# Fitting a minibinder to a barstar-domain protein, one substitution at a time

A tryptophan sits in a loop at one side of this binding site, offering the largest side chain a protein has. Next to it runs a helix bearing a histidine, a tyrosine and positively charged residues, followed by another loop. The surface belongs to a bacterial barstar (barnase inhibitor) domain-containing protein, and the sequence shown may be just one domain of it.

Target sequence: MKDKPVKYWIRTEIEEIIKEKQVDRKLFYEYSKWEYQKVIHRFYYAFADYKKYPRVELSYCWLHFREELKEIGFASEDIGWECMLAELKEQLPYDWEKKVYLILSDGWVYEGYIDTIIDVLGEADGLLEDFYVVTPQFDKFAAYSDDGGCLVFYKK

Starting binder: GELQKVIIIADVKEDKELKLMDAFFAKLDEIRKERAGEFTDEEENVPYVEIYFVDPGGPMVFELKSYNKEVLEKVAEEMKKFLEELVKKLN

The two are predicted to dock like this:
């Protein structure tokens, strides 16, 4: 067993929450580290300006979003963490019987149902940096800005 | 071990970039399944990729990574051959 510094510390916190709440993995699937790159790079290609910023990163990714994205919603953390998270269902137009991607700023990706995502993230107040909730068609998403304390909603 | 890297560069027209990227991941998924027995001891040996551009408007870079040099070299050779044929078809 190796004695290394903790890597993917946000993922570690999320996994502890999943374990404590006994979350069904069918509702909140963890992508492997070799699987998640395709989701992240599809997200970058769809929404980030790869031609202007050839090495985009998840942290502060909102600085590099394509100018043609349409902002379709907003929710401030000032209304309360759980109240802000509930806006994911209200402000992102999507069929919530289908799964979405959750992309964490440390590079982990989950695919899950929104109610389960909200339940897990609801236990993570103060533990997260930027994160993204992305529809699988890569046509719209929500971005949480840790600096701004808010969710912003976008579509192509 | 140390993280090993192999760089593969592919140059296609802009309207083919998404097709190239999607095909790359699909082929890598195939290879990972076919070679799953080679990874059984450590997940760190499973090859994965980071994609970026050399410059604005430049070619796509596929940076394959693994802690297992022998596995990485085999997978990279397969991926390079696949990409070479796909680029010819797309261009």

The 91-residue minibinder met this surface mainly with its first helix and second strand. Each variant was made from the running best and compared with it. All structures and outcomes here came from computer predictions, and none was measured.

## 1. Glu43→Met

Glu43, in a binder loop, only grazed the target's Lys33 and Trp34. With methionine in its place, predicted binding was about the same.

Met43 lay against the target's Tyr8, Lys33 and Trp108, and binder Glu14 gained a salt bridge to target Lys51. The new contacts may have been too peripheral to matter. The starting design remained the running best.

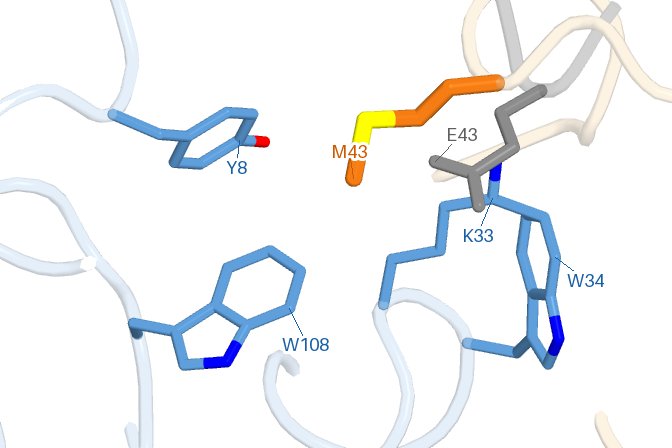
Glu43→Met near target Tyr8, Lys33, Trp34 and Trp108, with the old binder overlaid on the new pose, the old side chain gray, the new one orange and target residues blue. Only one of the repeated predictions is pictured each time, with dashes for its possible hydrogen bonds; the discussion ignores those that don't recur across predictions.

## 2. Glu17→Pro

In the binder's first helix, Glu17 rested against the target's Tyr45, hydrogen-bonded to it and formed a salt bridge with Lys51. Proline weakened predicted binding and was not kept.

Pro17 had no lasting contact with the target. Binder Leu18 also lost touch with target Arg42, although the backbone of binder Ile51 gained a hydrogen bond to Tyr45. Proline has little reach and lacks the backbone NH that a helix uses, so it probably both removed contacts and strained the helix.

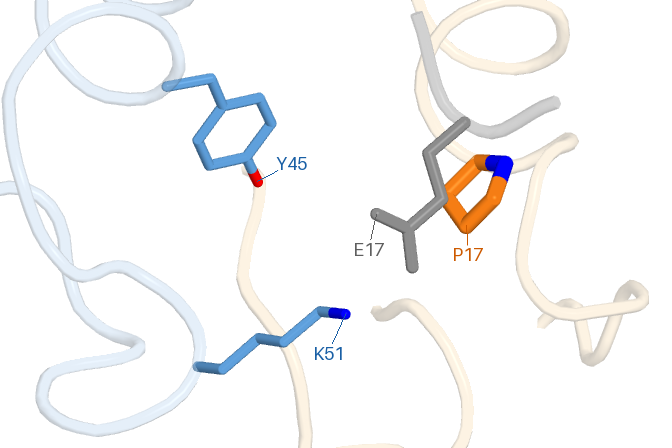
Glu17→Pro with the target's Tyr45 and Lys51.

## 3. Asp22→Arg

Further along that helix, Asp22 formed a salt bridge with the target's Arg42. Reversing its charge made predicted binding far weaker, and the substitution was dropped.

The binder could no longer be placed reliably on the target. Arginine facing arginine would turn attraction into repulsion while adding bulk, a likely cause of the loss.

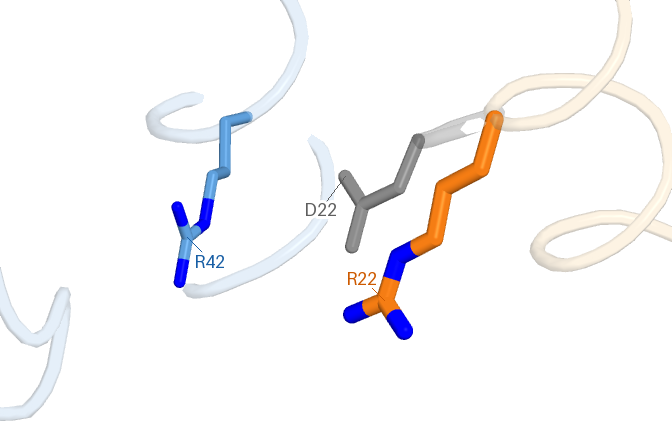
Asp22→Arg with the target's Arg42.

## 4. Met21→Ala

The neighboring Met21 nestled against the rings of the target's His41 and Tyr45. Predicted binding was much weaker with alanine, so methionine stayed.

No dependable bound arrangement emerged. Alanine's single methyl group cannot fill the same space, and it presumably left a hole in the middle of the interface.

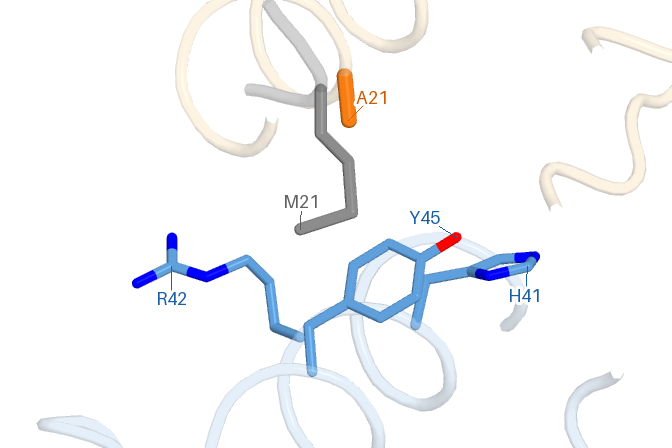
Met21→Ala with the target's His41, Arg42 and Tyr45.

## 5. Tyr52→Pro

On the binder's second strand, Tyr52 lay along the target's Arg55 and hydrogen-bonded to it. The proline variant showed far weaker predicted binding and was discarded.

Its position on the target was too uncertain for contacts to be read. Proline removes the aromatic ring and also interrupts a strand's backbone hydrogen bonding, and either effect could have been responsible.

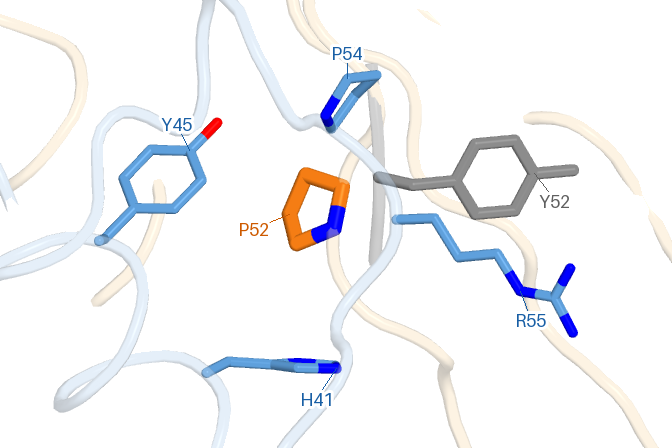
Tyr52→Pro with the target's His41, Tyr45, Pro54 and Arg55.

## 6. Glu14→Gly

Glu14, early in the binder's first helix, leaned on the target's Lys51. Removing its side chain left predicted binding essentially unchanged, and the running best stood.

Gly14 made no regular contact. Binder Glu17 traded its salt bridge with Lys51 for a hydrogen bond to target Tyr50, and binder Pro56 met target Lys52. This edge of the interface seemed able to rearrange at little cost.

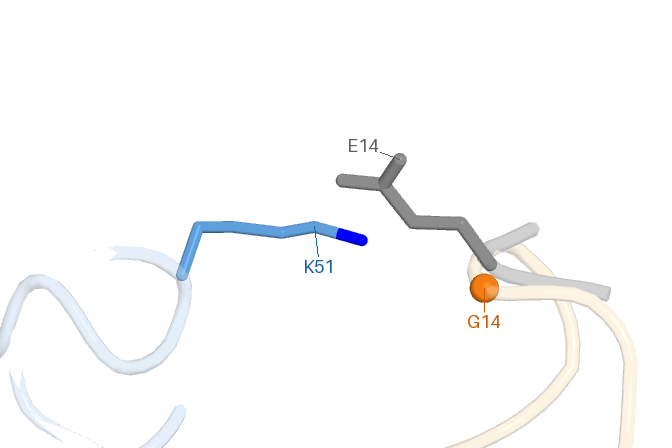
Glu14→Gly with the target's Lys51.

## 7. Phe53→Gln

Phe53, on the binder's second strand, pressed against the target's Tyr50 and Lys51. Glutamine gave weaker predicted binding and was not adopted.

Gln53 still touched Tyr50 and made a hydrogen bond to Lys51. Binder Glu17, however, left target Tyr45 and hydrogen-bonded to Tyr50. A broad nonpolar ring probably fitted this spot better than a polar amide, and may have helped hold its neighbors in place.

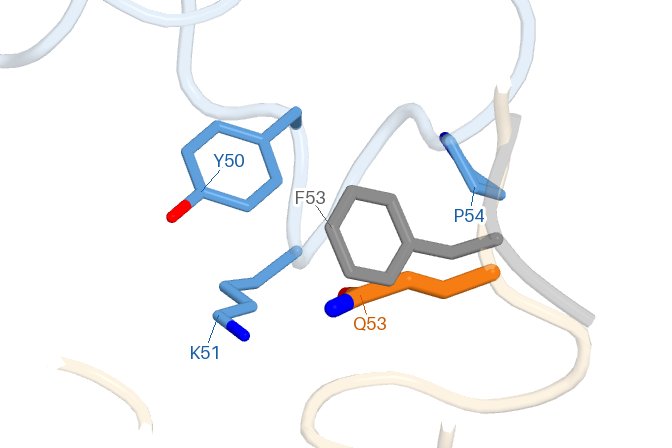
Phe53→Gln with the target's Tyr50, Lys51 and Pro54.

## 8. Phe39→Leu

Phe39 sat in the loop after the binder's first helix, without any consistent target contact. Leucine strengthened predicted binding, and this variant became the running best.

Leu39 settled against the target's Trp34, as did binder Leu28. Binder Val46 reached target Lys33 and binder Glu14 formed a salt bridge with target Lys51, while binder Arg32 lost its hydrogen bond to the Trp34 backbone. Leucine, smaller than phenylalanine but still substantially hydrophobic, apparently let the binder close more snugly around the tryptophan.

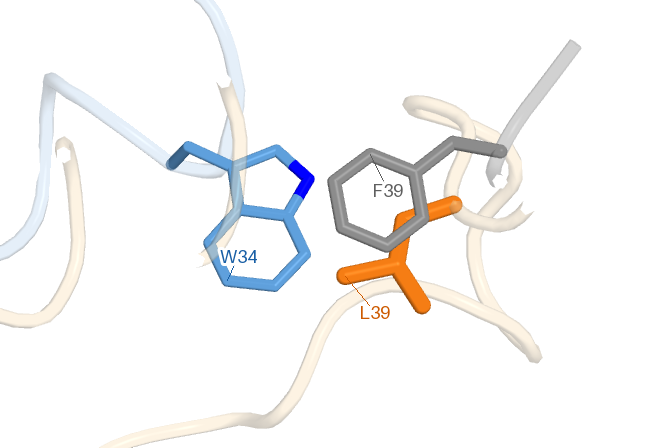
Phe39→Leu with the target's Trp34.

## 9. Pro47→Val

In the same binder loop, Pro47 touched the target's Trp34 and made a backbone hydrogen bond to Gln37. Valine made no real difference to predicted binding, so proline was retained.

Val47 kept the Trp34 contact but not the hydrogen bond, and binder Tyr67 parted from target Met1. A compact nonpolar side chain seemed sufficient here, with or without proline's rigid ring.

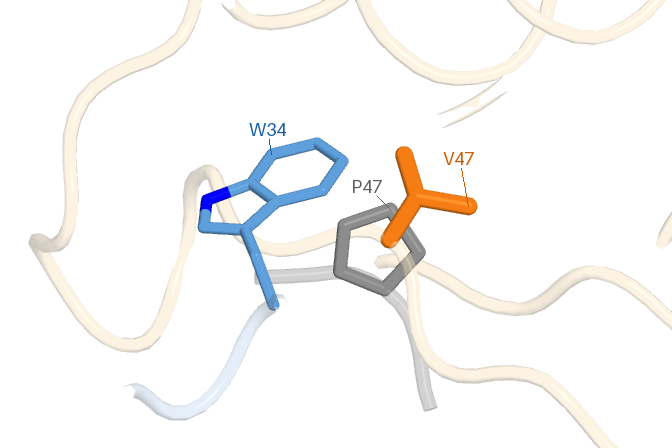
Pro47→Val with the target's Trp34.

## 10. Leu28→Ile

Leu28 reached from the binder's first helix to the target's Trp34. Its isomer isoleucine weakened predicted binding and was set aside.

Ile28 did not hold that contact, and binder Val46 and Pro47 came away from Trp34 too. Val46 also lost target Lys33, while binder Pro56 gained target Lys51. Isoleucine branches closer to the backbone, and that change of shape probably loosened the cluster around the tryptophan.

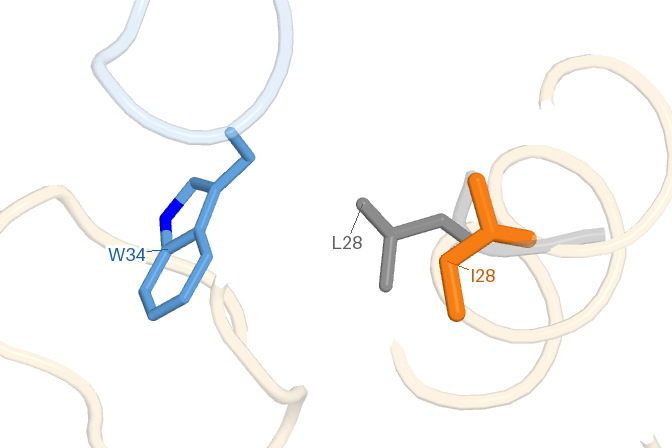
Leu28→Ile with the target's Trp34.

## 11. Leu39→Ala

The binder's recently introduced Leu39 lay against the target's Trp34. Trimming it to alanine led to weaker predicted binding, and leucine stayed.

Ala39 fell short of the target. Elsewhere, binder Tyr52 lost its hydrogen bond to target Arg55, and binder Tyr67 lost target Met1. Leucine had now outperformed both a larger and a smaller residue, which suggested that this position needed a well-fitted, medium-sized side chain.

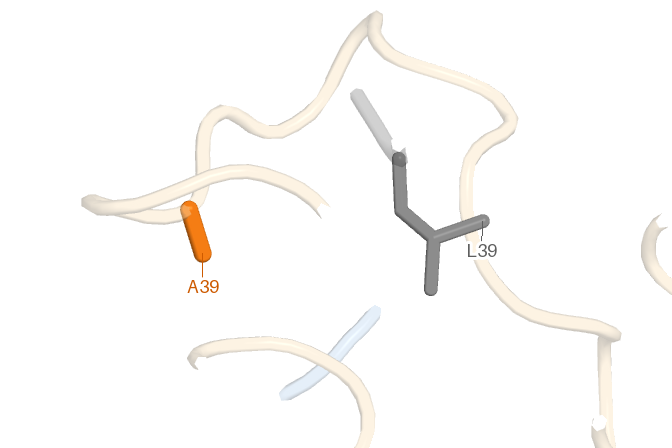
Leu39→Ala with the old binder overlaid on the new pose and no target residue near enough to draw.

## 12. Val46→Met

Val46, another binder loop residue, touched the target's Lys33 and Trp34. Predicted binding weakened with methionine, leaving the running best as it was.

Met46 kept only Trp34, and the binder shifted on the target. Its Leu28, Leu39 and Pro47 all lost the tryptophan. The longer side chain likely held on to the ring at the expense of its neighbors.

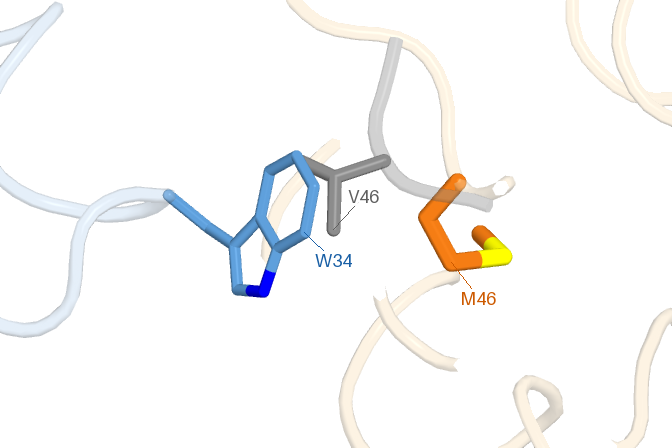
Val46→Met with the target's Trp34 and the old binder overlaid on the new pose.

## 13. Glu17→Asp

Binder Glu17 still had its hydrogen bond and close contact with target Tyr45, along with its salt bridge to Lys51. Aspartate, with the same charge and one carbon fewer, gave weaker predicted binding and was not carried forward.

Asp17 kept the salt bridge and still touched Tyr45, but the hydrogen bond was gone. Binder Tyr48 gained contact and a hydrogen bond with target Lys7, while binder Tyr67 lost target Met1. Charge alone was evidently insufficient, and the shorter side chain may have sat less well against the tyrosine.

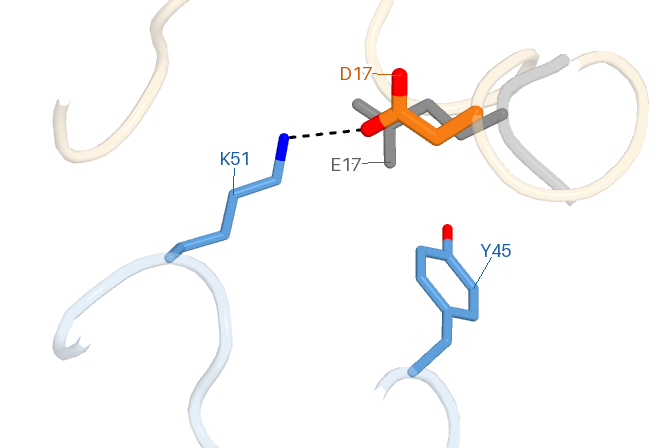
Glu17→Asp with the target's Tyr45 and Lys51.

## 14. Glu17→Gln

The same binder glutamate, spanning target Tyr45 and Lys51, was next replaced by its uncharged counterpart. Predicted binding came out stronger, and Gln17 joined Leu39 in the running best.

Gln17 rested on Tyr45 with neither the hydrogen bond nor the salt bridge. Binder Phe53 exchanged target Lys51 for Tyr45 and formed a backbone-to-backbone hydrogen bond with target Pro54, while binder Pro56 took up Lys51. Binder Tyr52 lost its Pro54 contact and its hydrogen bond to Arg55.

Taken with proline and aspartate, this suggested that position 17 benefited from length and did not need charge. Releasing the polar bonds may have allowed the neighboring strand to settle better.

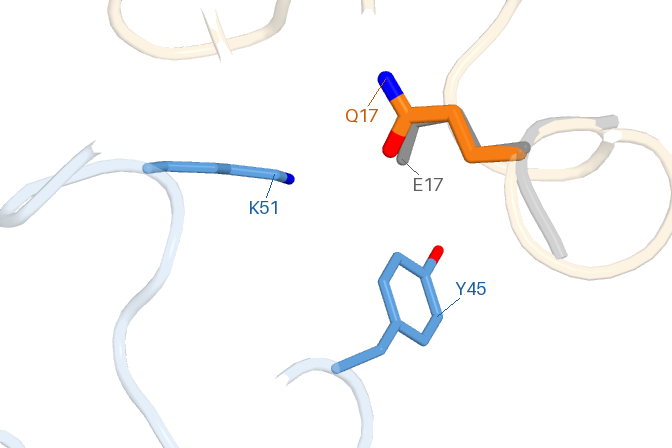
Glu17→Gln with the target's Tyr45 and Lys51.

## 15. Tyr48→Ser

Tyr48, on the binder's second strand, hydrogen-bonded to the target's Lys7. The serine variant was predicted to bind more weakly and was passed over.

Ser48 had no persistent target contact. Serine also carries a hydroxyl, but without the ring to extend it, the group probably could not reach the lysine.

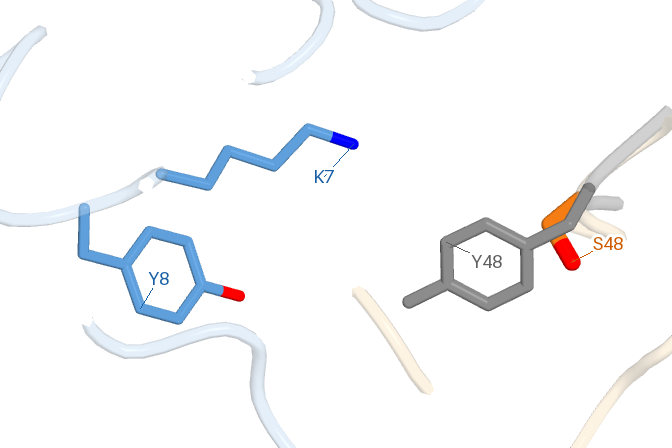
Tyr48→Ser with the target's Lys7 and Tyr8.

## 16. Glu38→Leu

Glu38, at the end of the binder's first helix, did not regularly touch the target. With leucine there, predicted binding became far weaker, so glutamate remained.

Leu38 did not engage the target either, and binder Phe53 lost target Tyr45. These contacts do not explain so large a drop. An indirect effect on the binder's shape or charge was possible.

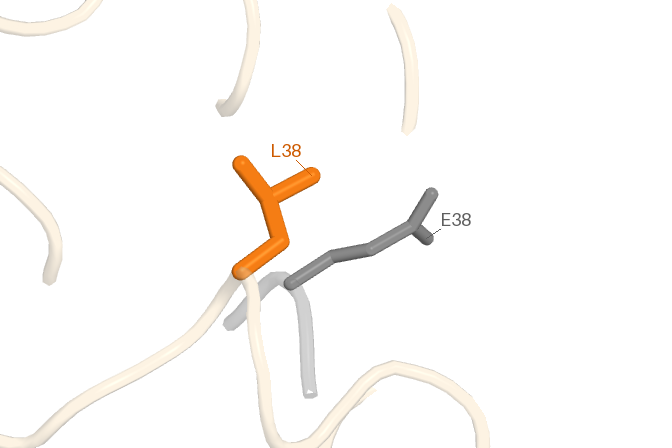
Glu38→Leu, with no target residue close enough to be shown.

## 17. Met21→Leu

In the running best, binder Met21 lay against the target's His41, Arg42 and Tyr45. Leucine weakened predicted binding and was not kept.

Leu21 touched the same residues, so the difference probably lay in the quality of the fit. Alongside the alanine result, this suggested that the space suited methionine's long, flexible, unbranched chain.

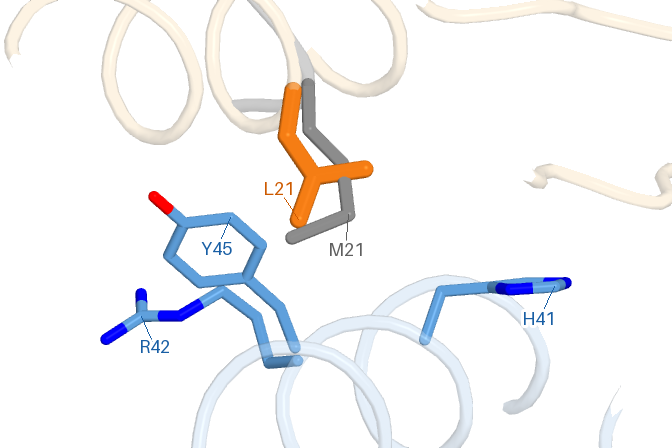
Met21→Leu with the target's His41, Arg42 and Tyr45.

## What this target wants from a binder

The best design overall was variant 14, carrying Phe39→Leu and Glu17→Gln. Its modelled interface was confident, and its predicted binding was far stronger than that of the starting design.

Final binder: GELQKVIIIADVKEDKQLKLMDAFFAKLDEIRKERAGELTDEEENVPYVEIYFVDPGGPMVFELKSYNKEVLEKVAEEMKKFLEELVKKLN

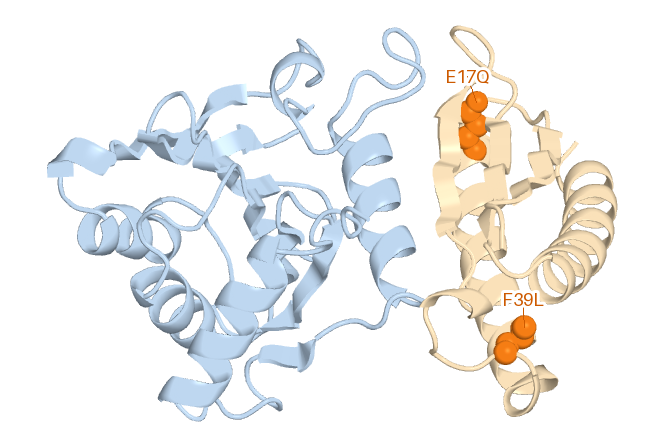
The final complex, with the target pale blue, the binder pale orange and the side chains that differ from the start shown as orange spheres.

The predictions favored a close-fitting nonpolar cluster around the target's Trp34, built from binder Leu28, Leu39, Val46 and Pro47. Valine was tolerated at 47, but different branching at 28, a longer chain at 46, and either phenylalanine or alanine at 39 were disfavored.

Along the target's helix, they favored binder Met21 against His41, Arg42 and Tyr45, the acidic Asp22 opposite Arg42, and the long, neutral Gln17 over Tyr45. Binder Leu18 and Phe25 also lined this face, though neither was varied. On the binder's strand, aromatic residues were preferred to the replacements tried: Tyr48 reaching target Lys7, Tyr52 along Arg55, and Phe53 against Tyr45, Tyr50 and Pro54.

Binder positions 14 and 43 appeared forgiving. The predictions argued against proline at 17 or 52, a positive charge at 22 and a small side chain at 21. They also argued against leucine in place of Glu38, a reminder that a residue need not touch the target to matter.